Mutations in an antibody Fv modelled against a Streptomyces DUF6968 domain-containing protein

The starting design was an antibody Fv that sat across a strand and neighbouring helices of its target, a DUF6968 domain-containing protein from Streptomyces. All structures and binding outcomes described here were predicted, and none was measured.

Target sequence: MTGGSVVDIQLGEVIAHRDVVADRKDGSSFPVAVRLWAPRRDSDPAGDWVCPCRLDGLGESRVWMIHGIDAVQALQLAFVCLKGQLAAVAEEEGLTFTWLGESGLAPGDVLG

Starting design: VH: QVQLQQSGADLVRPGASVKLSCTASGFTITIYDMHWVKQRPEQGLEWIGRINPLDGVTKYAPKFQDKATLTADTSSNTAYLQLSSLTSEDTAVYYCGREESPTSWGQGTTLTVSS VL: DIVMTQSQKLMSTSVGDRVSITCKASQIAYMLVAWYQQKPGQSPKPLIYLAVVRHTGVPDRFTGSGSGTDFTLTINNVQSDDLADYFCLQDASVRYTFGAGTKLELK

The predicted pose of the binder on its target:
């Protein structure tokens, strides 16, 4: 089993993940992965909760550190960020998604 | 305790290069993209680019593609902005910041390019 | 690149007023917009992220609204401490862009 990147190890345990296929208009496809880590307190004494989240396969691998007033809000906002990021790149590159054998999915269908 | 400490003000001559630093404390830059922003006197904010400190992958605004080079040294927890072929148009305050949501900014480095 | 247009470069207001600062994206930015406050000689201070969420410590008289292409920062009951420059930023693209800024000053 290939381990995650050094960044993945520093973020701890993945609490949610989903692998989908991104489908281009020309018929080609490529894998896309969504990952979220457990929300945790920021190290700053006055800090928020932070929910790390990540998208892979879309030209670069980026981790967003999504803050919220508590763990629930941080998690909810991480999904808002991920949906927005998926939607932005799908619009720019003309992508739809396939998940569990169903194709033609929009970003909202991928992340609820 | 999250802080970004930027290098001190600098006065340089046209045609030279300069390397500005941004050292993080209270967090490890390996898990945060680091951004750089330029602000000329009495003007708005211009995004220069970002770097992923772990793998060194960068993105630049087109206007800075041939002007700026972003690097990072994870062992010193420091991000760098190098500016080349300096002109008076490069006279500005330069800010570093970690990933935008929410952003923790450095105090800024004033660069003056003068003969 | 996505152009962020703040059509109001300068807005004059009075303490106690309600002010709305607008920002329009040239392409759909979904919820991926932030607002910053900057006072003279200071670093930009985050106010709003994901278009609508206040950053910790920001007074609740600051609200963000909008999605898609039209975004608004509203300041209710303006205080003298709110007199500053305000910038929107989009991070929907791999290349970030700021609006040109809106200066808020007293009448």
């Amino acid at each position: 089993m290939t381990g995650g990147s050094v960044v993945d190890i520093q973020l701890g345990e993945v609490i949610a993940h989903r692998d989908v296929v991104a489908d281009r208009k020309d018929g080609s496809s490529f894998p896309v992965a969504v990952r979220l880590w457990a929300p945790r307190r920021d190290s700053d004494p006055a800090g928020d909760w932070v929910c790390p989240c990540r998208l892979d396969g879309l030209g670069e691998s980026r981790v967003w550190m999504i803050h919220g007033i508590d763990a629930v809000q941080a998690l909810q906002l991480a999904f808002v960020c991920l949906k927005g990021q998926l939607a932005a790149v799908a619009e720019e590159e003309g992508l739809t998604f396939t998940w569990l054998g169903e194709s033609g999915l929009a970003p909202g269908d991928v992340l609820g | 305790q999250v802080q970004l400490q930027q290098s001190g003000a600098d006065l340089v001559r046209p045609g030279a290069s300069v390397k500005l630093s941004c050292t993080a404390s209270g967090f490890t830059i390996t898990i945060y993209d680091m951004h750089w922003v330029k602000q000329r006197p009495e003007q708005g904010l211009e995004w220069i680019g970002r770097i992923n400190p772990l793998d060194g992958v960068t993105k630049y605004a087109p206007k800075f593609q041939d002007k700026a080079t972003l690097t990072a040294d994870t062992s010193s927890n420091t991000a760098y902005l190098q500016l080349s072929s300096l002109t008076s148009e490069d006279t500005a305050v330069y800010y570093c910041g970690r990933e935008e949501s929410p952003t923790s900014w450095g105090q800024g480095t004033t660069l003056t390019v003068s003969s | 690149d996505i152009v962020m247009t703040q059509s109001q470069k300068l807005m004059s207001t009075s303490v106690g007023d309600r002010v709305s600062i607008t920002c329009k994206a040239s392409q759909i930015a979904y919820m991926l917009v932030a607002w910053y406050q900057q006072k003279p000689g200071q670093s930009p201070k985050p106010l709003i992220y994901l278009a609508v969420v206040r950053h910790t410590g920001v007074p609740d008289r600051f609200t963000g609204s909008g999605s898609g292409t039209d975004f608004t920062l509203t300041i209710n009951n303006v205080q003298s401490d709110d007199l500053a420059d305000y910038f929107c930023l989009q991070d929907a693209s791999v290349r970030y862009t700021f609006g040109a800024g809106t200066k808020l000053e007293l009448k």

The prefixes H: and L: mark heavy- and light-chain residues, and unprefixed residues belong to the target. Numbering is sequential along each chain and follows no antibody scheme.

Target R62 formed salt bridges with H:D33 and H:E99 and a hydrogen bond with L:Y96, while E60 paired with H:R50. H:I31 and H:Y32 lay against M65, and H:L54 against V6 and V7 near the target's N terminus. The light chain covered the helical surface from L77 to A88 with L:Y30, L:M31, L:L32, L:L50 and L:V53. Each round was built on and compared with the reference, the best design up to that point.

Round 1. H:R50F was predicted to impair binding and was dropped. The arginine had formed a salt bridge with E60 and rested against R62 despite their like charges, whereas phenylalanine only grazed E60. New contacts elsewhere, including a salt bridge from H:R98 to D42, did not compensate. Pairing with E60 probably outweighed any repulsion from R62.

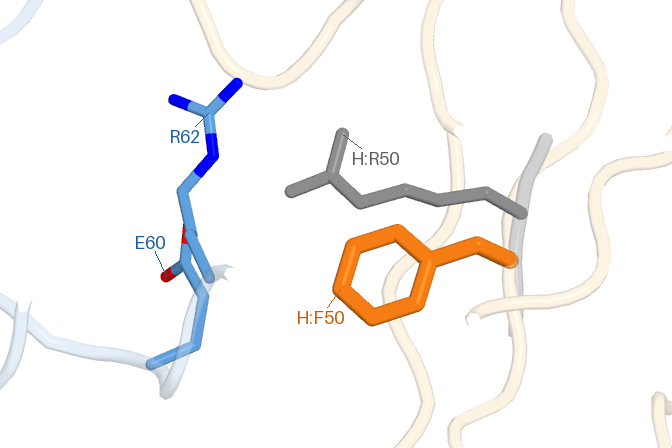
H:R50F is shown with E60 and R62, with the old side chain in gray, the new one in orange and target residues in blue. Each close-up shows one of several predicted models, with close polar atoms joined by dashes; the text counts only contacts that most of the models share.

Round 2. The variant carrying H:Y32R and H:R98Q ranked lower, leaving the reference unchanged. H:R32 still lay against M65, but H:Q98 lost the arginine's marginal contacts with D42 and H67. An aromatic ring may have suited the methionine better, or a positive charge near D42 may have helped; the round could not separate these effects.

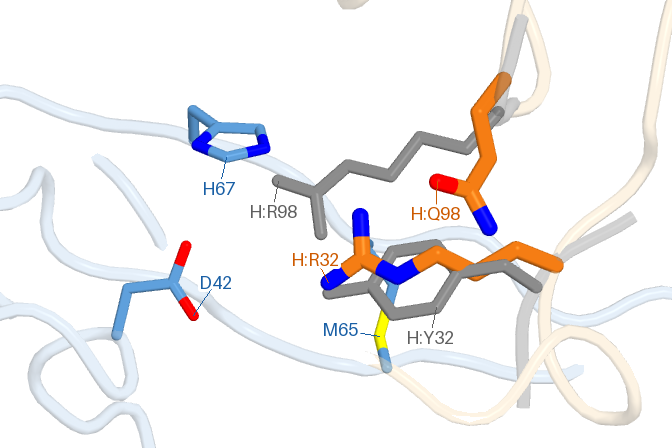
H:Y32R and H:R98Q are shown with D42, M65 and H67.

Round 3. Together, L:Y30R and L:V53I ranked far lower and were discarded. In the reference, L:Y30 lay on A87 and A88 and hydrogen-bonded to the A87 backbone, while L:V53 touched L77. The variant could not be placed reliably on the target, so its contacts offered no explanation.

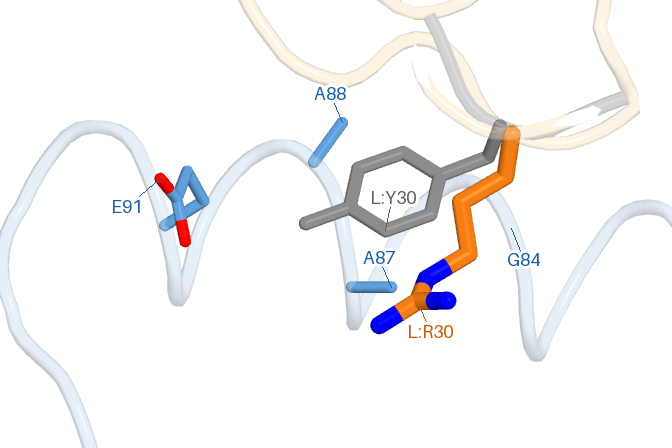
L:Y30R is shown with G84, A87, A88 and E91.

Round 4. H:G26F with L:D91P was predicted to impair binding severely, and neither was kept. Both original residues had made backbone hydrogen bonds, H:G26 to S43 and L:D91 to Q85. No dependable model of the new complex emerged. Replacing glycine and introducing proline both restrict the backbone, so either might have distorted a binding loop.

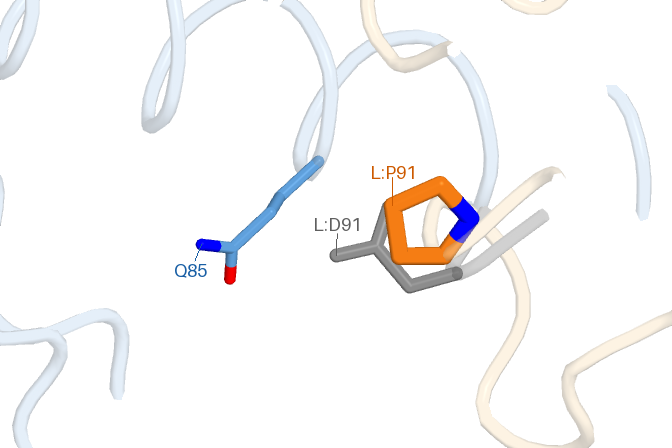
L:D91P is shown with Q85.

Round 5. The combination of H:P102S and L:L50W ranked far below the reference and was set aside. H:P102 had made no stable target contact, whereas L:L50 had fitted against L77 and C81. The variant's position was uncertain. Tryptophan may have been too bulky for that site, although losing the proline could also have reshaped CDR-H3.

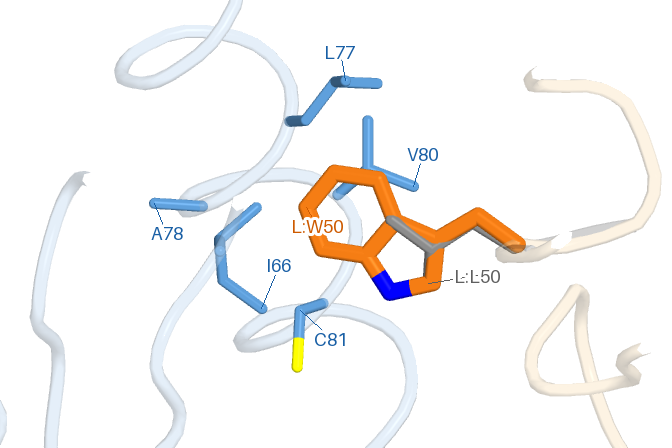
L:L50W is overlaid on the earlier design's pose, with I66, L77, A78, V80 and C81.

Round 6. H:T30I and H:L54D were jointly predicted to improve binding, and both entered the reference. H:I30 exchanged the threonine's hydrogen bond to Q10 for nonpolar contact with V6. H:D54 kept the leucine's contact with V7 but not with V6. Coverage of V6 thus passed from CDR-H2 to CDR-H1, where isoleucine may have matched it better, though neither mutation was tested alone.

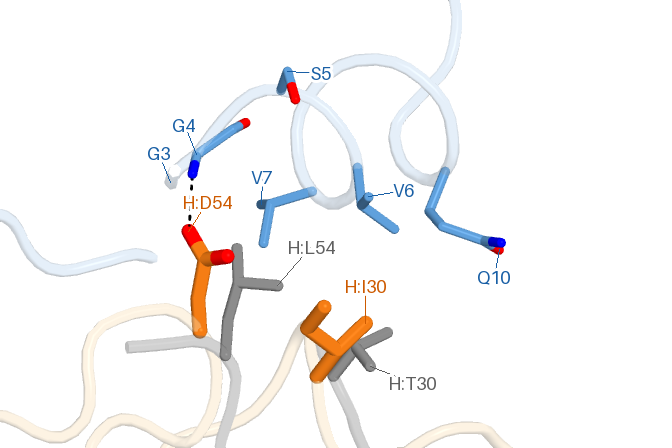
H:T30I and H:L54D are shown with the target's N-terminal residues, including V6, V7 and Q10.

Round 7. Adding H:V57Y and L:Y30R gave a much lower rank, and the reference stood. H:Y57 leaned on and hydrogen-bonded to E60, which valine had scarcely reached. L:R30 stayed against G84 and A87 but lost A88 and the bond to the A87 backbone. Despite some gains elsewhere, R62 lost its salt bridge with H:D33, its hydrogen bond with L:Y96 and its packing with H:R50. L:Y30R had now featured in two large declines, suggesting that this small-residue surface preferred tyrosine, but H:V57Y could also have disturbed the R62 network.

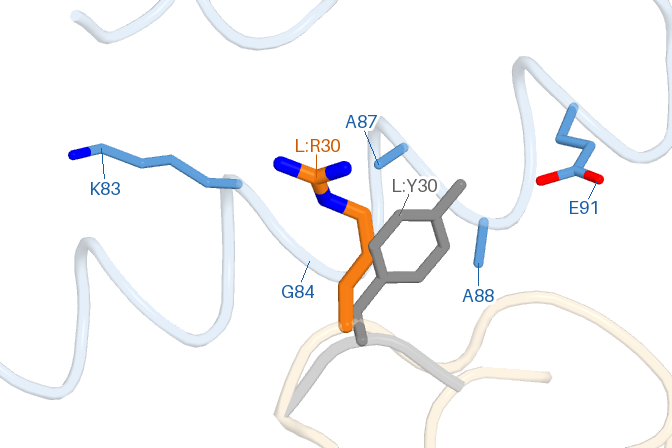
L:Y30R is shown with K83, G84, A87, A88 and E91.

Round 8. The single mutation L:D91S ranked higher and was carried forward. The backbone hydrogen bond to Q85 persisted, and the gains lay elsewhere: H:N52 bonded to the S61 backbone, H:E99 met W64, and L:L32 reached C81. A small, neutral side chain plausibly let both chains settle closer without the backbone constraint of proline.

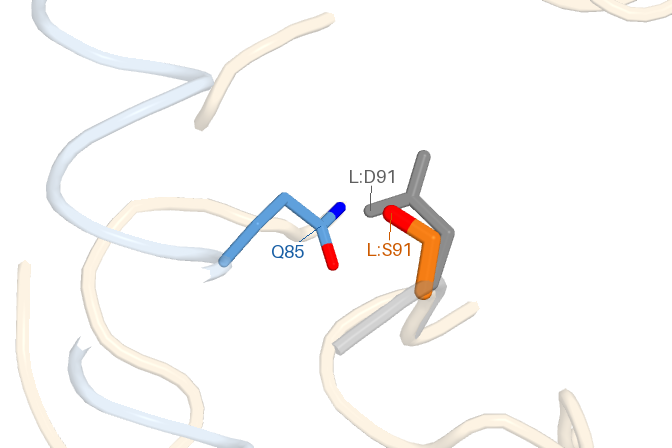
L:D91S is shown with Q85.

Round 9. L:M31K left predicted binding essentially unchanged and was not adopted. Lysine contacted V80 as methionine had, presumably through its aliphatic stem. Hydrogen bonds from H:S101 to the M65 and H67 backbone disappeared, perhaps offset by new packing against Q10, H67 and L77.

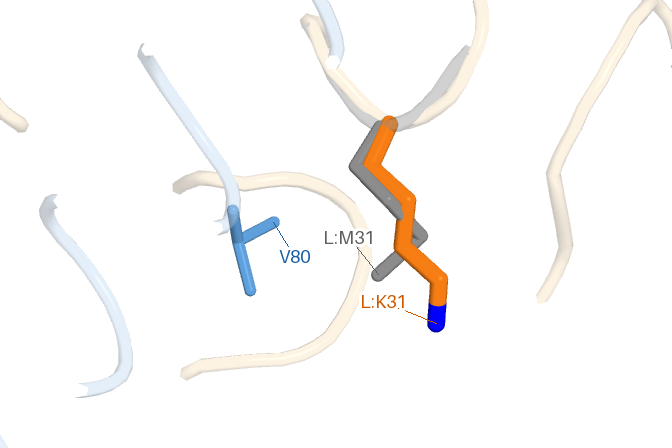
L:M31K is shown with V80.

Round 10. With H:I31L, the design ranked about level with the reference, which was retained. Leucine kept V7 and M65 and traded Q10 for L11, so this largely nonpolar patch appeared to accept either isomer. H:S101 again lost its bonds to the strand, while H:I30 reached V7 and L:Y30 gained a hydrogen bond to E91.

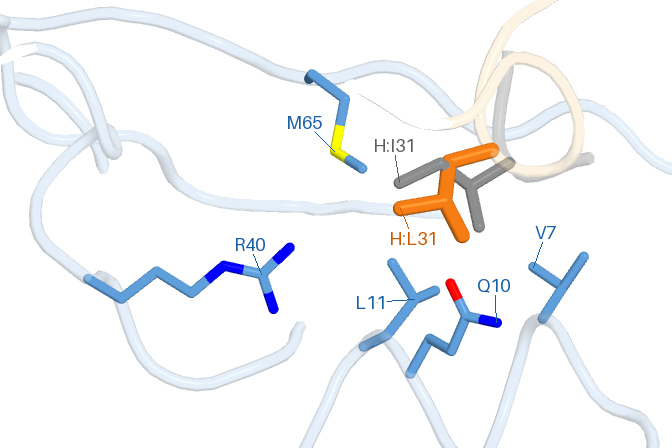
H:I31L is shown with V7, Q10, L11, R40 and M65.

Round 11. H:D54Q, paired with the reversion L:S91D, was predicted to impair binding and was rejected. The direct contacts, with V7 and Q85 respectively, survived, but L:L32 lost C81. This mirrored round 8 and pointed to the returning aspartate as a likely contributor, leaving the effect of glutamine unresolved.

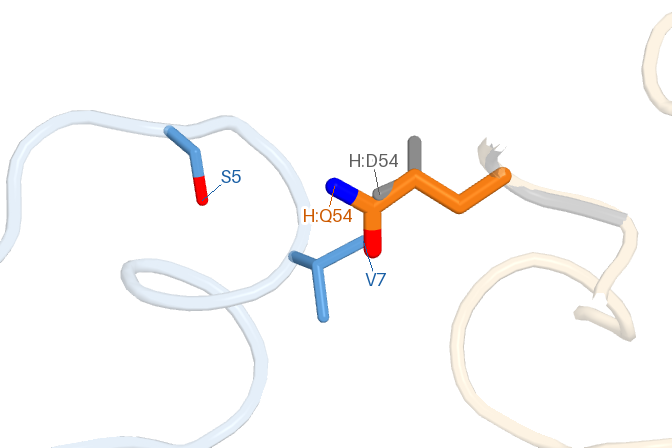
H:D54Q is shown with S5 and V7.

Round 12. The H:V57I and L:L50N variant ranked far lower and was not pursued. H:V57 had been at the fringe of E60 and L:L50 against L77 and C81, but the new complex was too uncertain to interpret. Polar asparagine would be a poor match for that hydrophobic patch. With round 5, this suggested that both size and nonpolar character mattered at L:L50, although each round included another mutation.

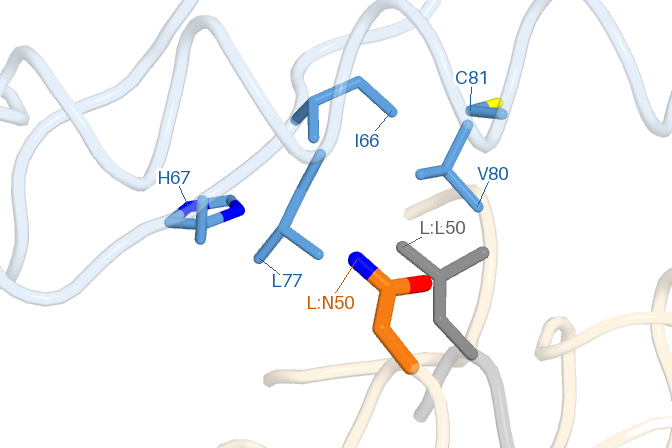
L:L50N is shown with I66, H67, L77, V80 and C81.

Round 13. H:T58I with H:T103V ranked higher and became the reference. Neither position contacted the target consistently, before or after. H:S101 lost a backbone-to-backbone bond with M65 and L:L32 lost C81, so the contacts did not explain the gain. Both mutations preserved beta branching while removing a hydroxyl, and may have acted within the antibody itself.

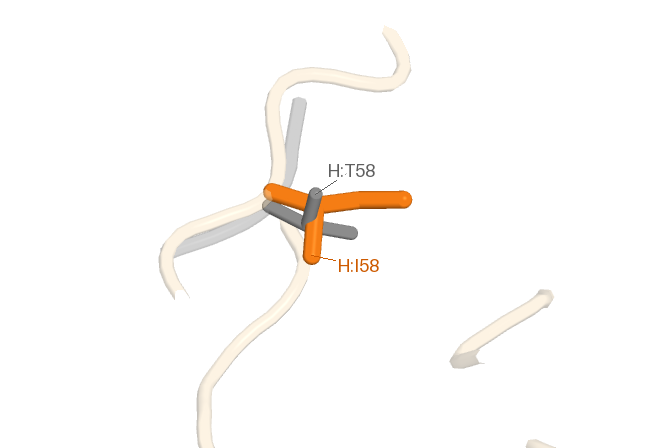
H:T58I is shown, with no target residue near enough to be drawn.

Round 14. Introducing H:S101K and L:Y49L was predicted to impair binding, so both were dropped. Serine had hydrogen-bonded to the backbone of M65 and H67; lysine bonded to M65 through its own backbone and lay against I66. Leucine gave up the tyrosine's bond to the H67 backbone and most of its packing there. Because the H:S101 bonds had been lost without net penalty in rounds 9 and 10, the tyrosine, or the combined loss at H67, seemed the likelier cause.

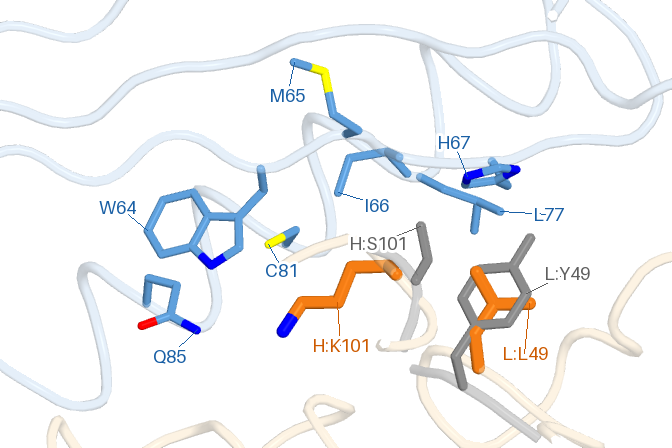
H:S101K and L:Y49L are shown with W64, M65, I66, H67 and nearby helical residues.

Round 15. L:Y30L combined with L:L32Y ranked far lower, and the reference was kept. L:Y30 had covered G84, A87 and A88 and hydrogen-bonded to E91 and the A87 backbone, while L:L32 had sat against G84 and Q85. The prediction gave no trustworthy arrangement for the variant. Leucine lacks the tyrosine hydroxyl, and the larger L:Y32 may have crowded the helix.

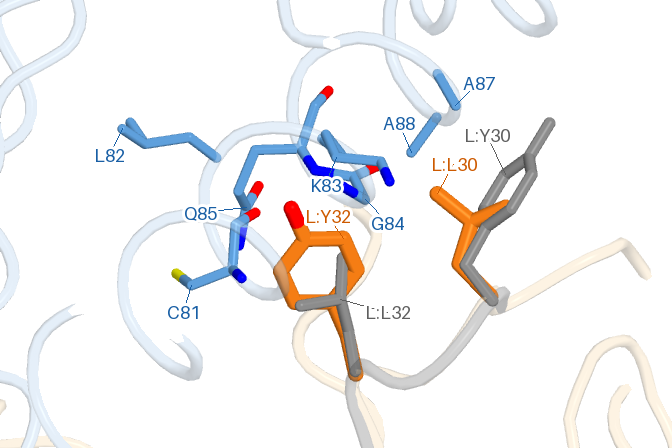
L:Y30L and L:L32Y are overlaid on the earlier design's pose, with target residues including C81, G84, Q85, A87 and A88.

The best design was the reference established in round 13. It carried H:T30I, H:L54D, H:T58I, H:T103V and L:D91S, ranked far higher than the start, and had a confidently predicted interface.

Final design: VH: QVQLQQSGADLVRPGASVKLSCTASGFTIIIYDMHWVKQRPEQGLEWIGRINPDDGVIKYAPKFQDKATLTADTSSNTAYLQLSSLTSEDTAVYYCGREESPVSWGQGTTLTVSS VL: DIVMTQSQKLMSTSVGDRVSITCKASQIAYMLVAWYQQKPGQSPKPLIYLAVVRHTGVPDRFTGSGSGTDFTLTINNVQSDDLADYFCLQSASVRYTFGAGTKLELK

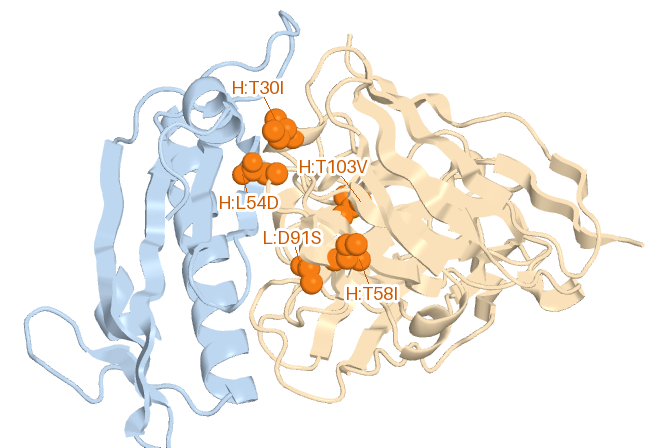
The final complex is shown with the target in pale blue, the binder in pale orange and side chains that differ from the start as orange spheres.

Along the target's strand and the loop before it, the predictions favored complementary polar groups: acidic H:D33 and H:E99 with the L:Y96 hydroxyl around R62, basic H:R50 at E60, and L:Y49 and H:S101 facing the backbone. Around V6, V7 and M65, they favored aliphatic H:I30 and H:I31 (or leucine at the latter) and aromatic H:Y32, accompanied by H:D54. On the helical surface, they favored L:Y30 over the glycine and alanines, medium-sized hydrophobic L:L32 and L:L50, and small, neutral L:S91 by Q85, while V80 accepted methionine or lysine. Outside the interface, H:I58 and H:V103 were favored as a pair.

The predictions disfavored phenylalanine in place of H:R50 and aspartate in place of L:S91. Less certainly, because the evidence came from paired mutations, they also argued against replacing the interface tyrosines, putting bulky or polar residues at L:L50, enlarging L:L32 or H:V57, and restricting loop backbones that bonded to the target.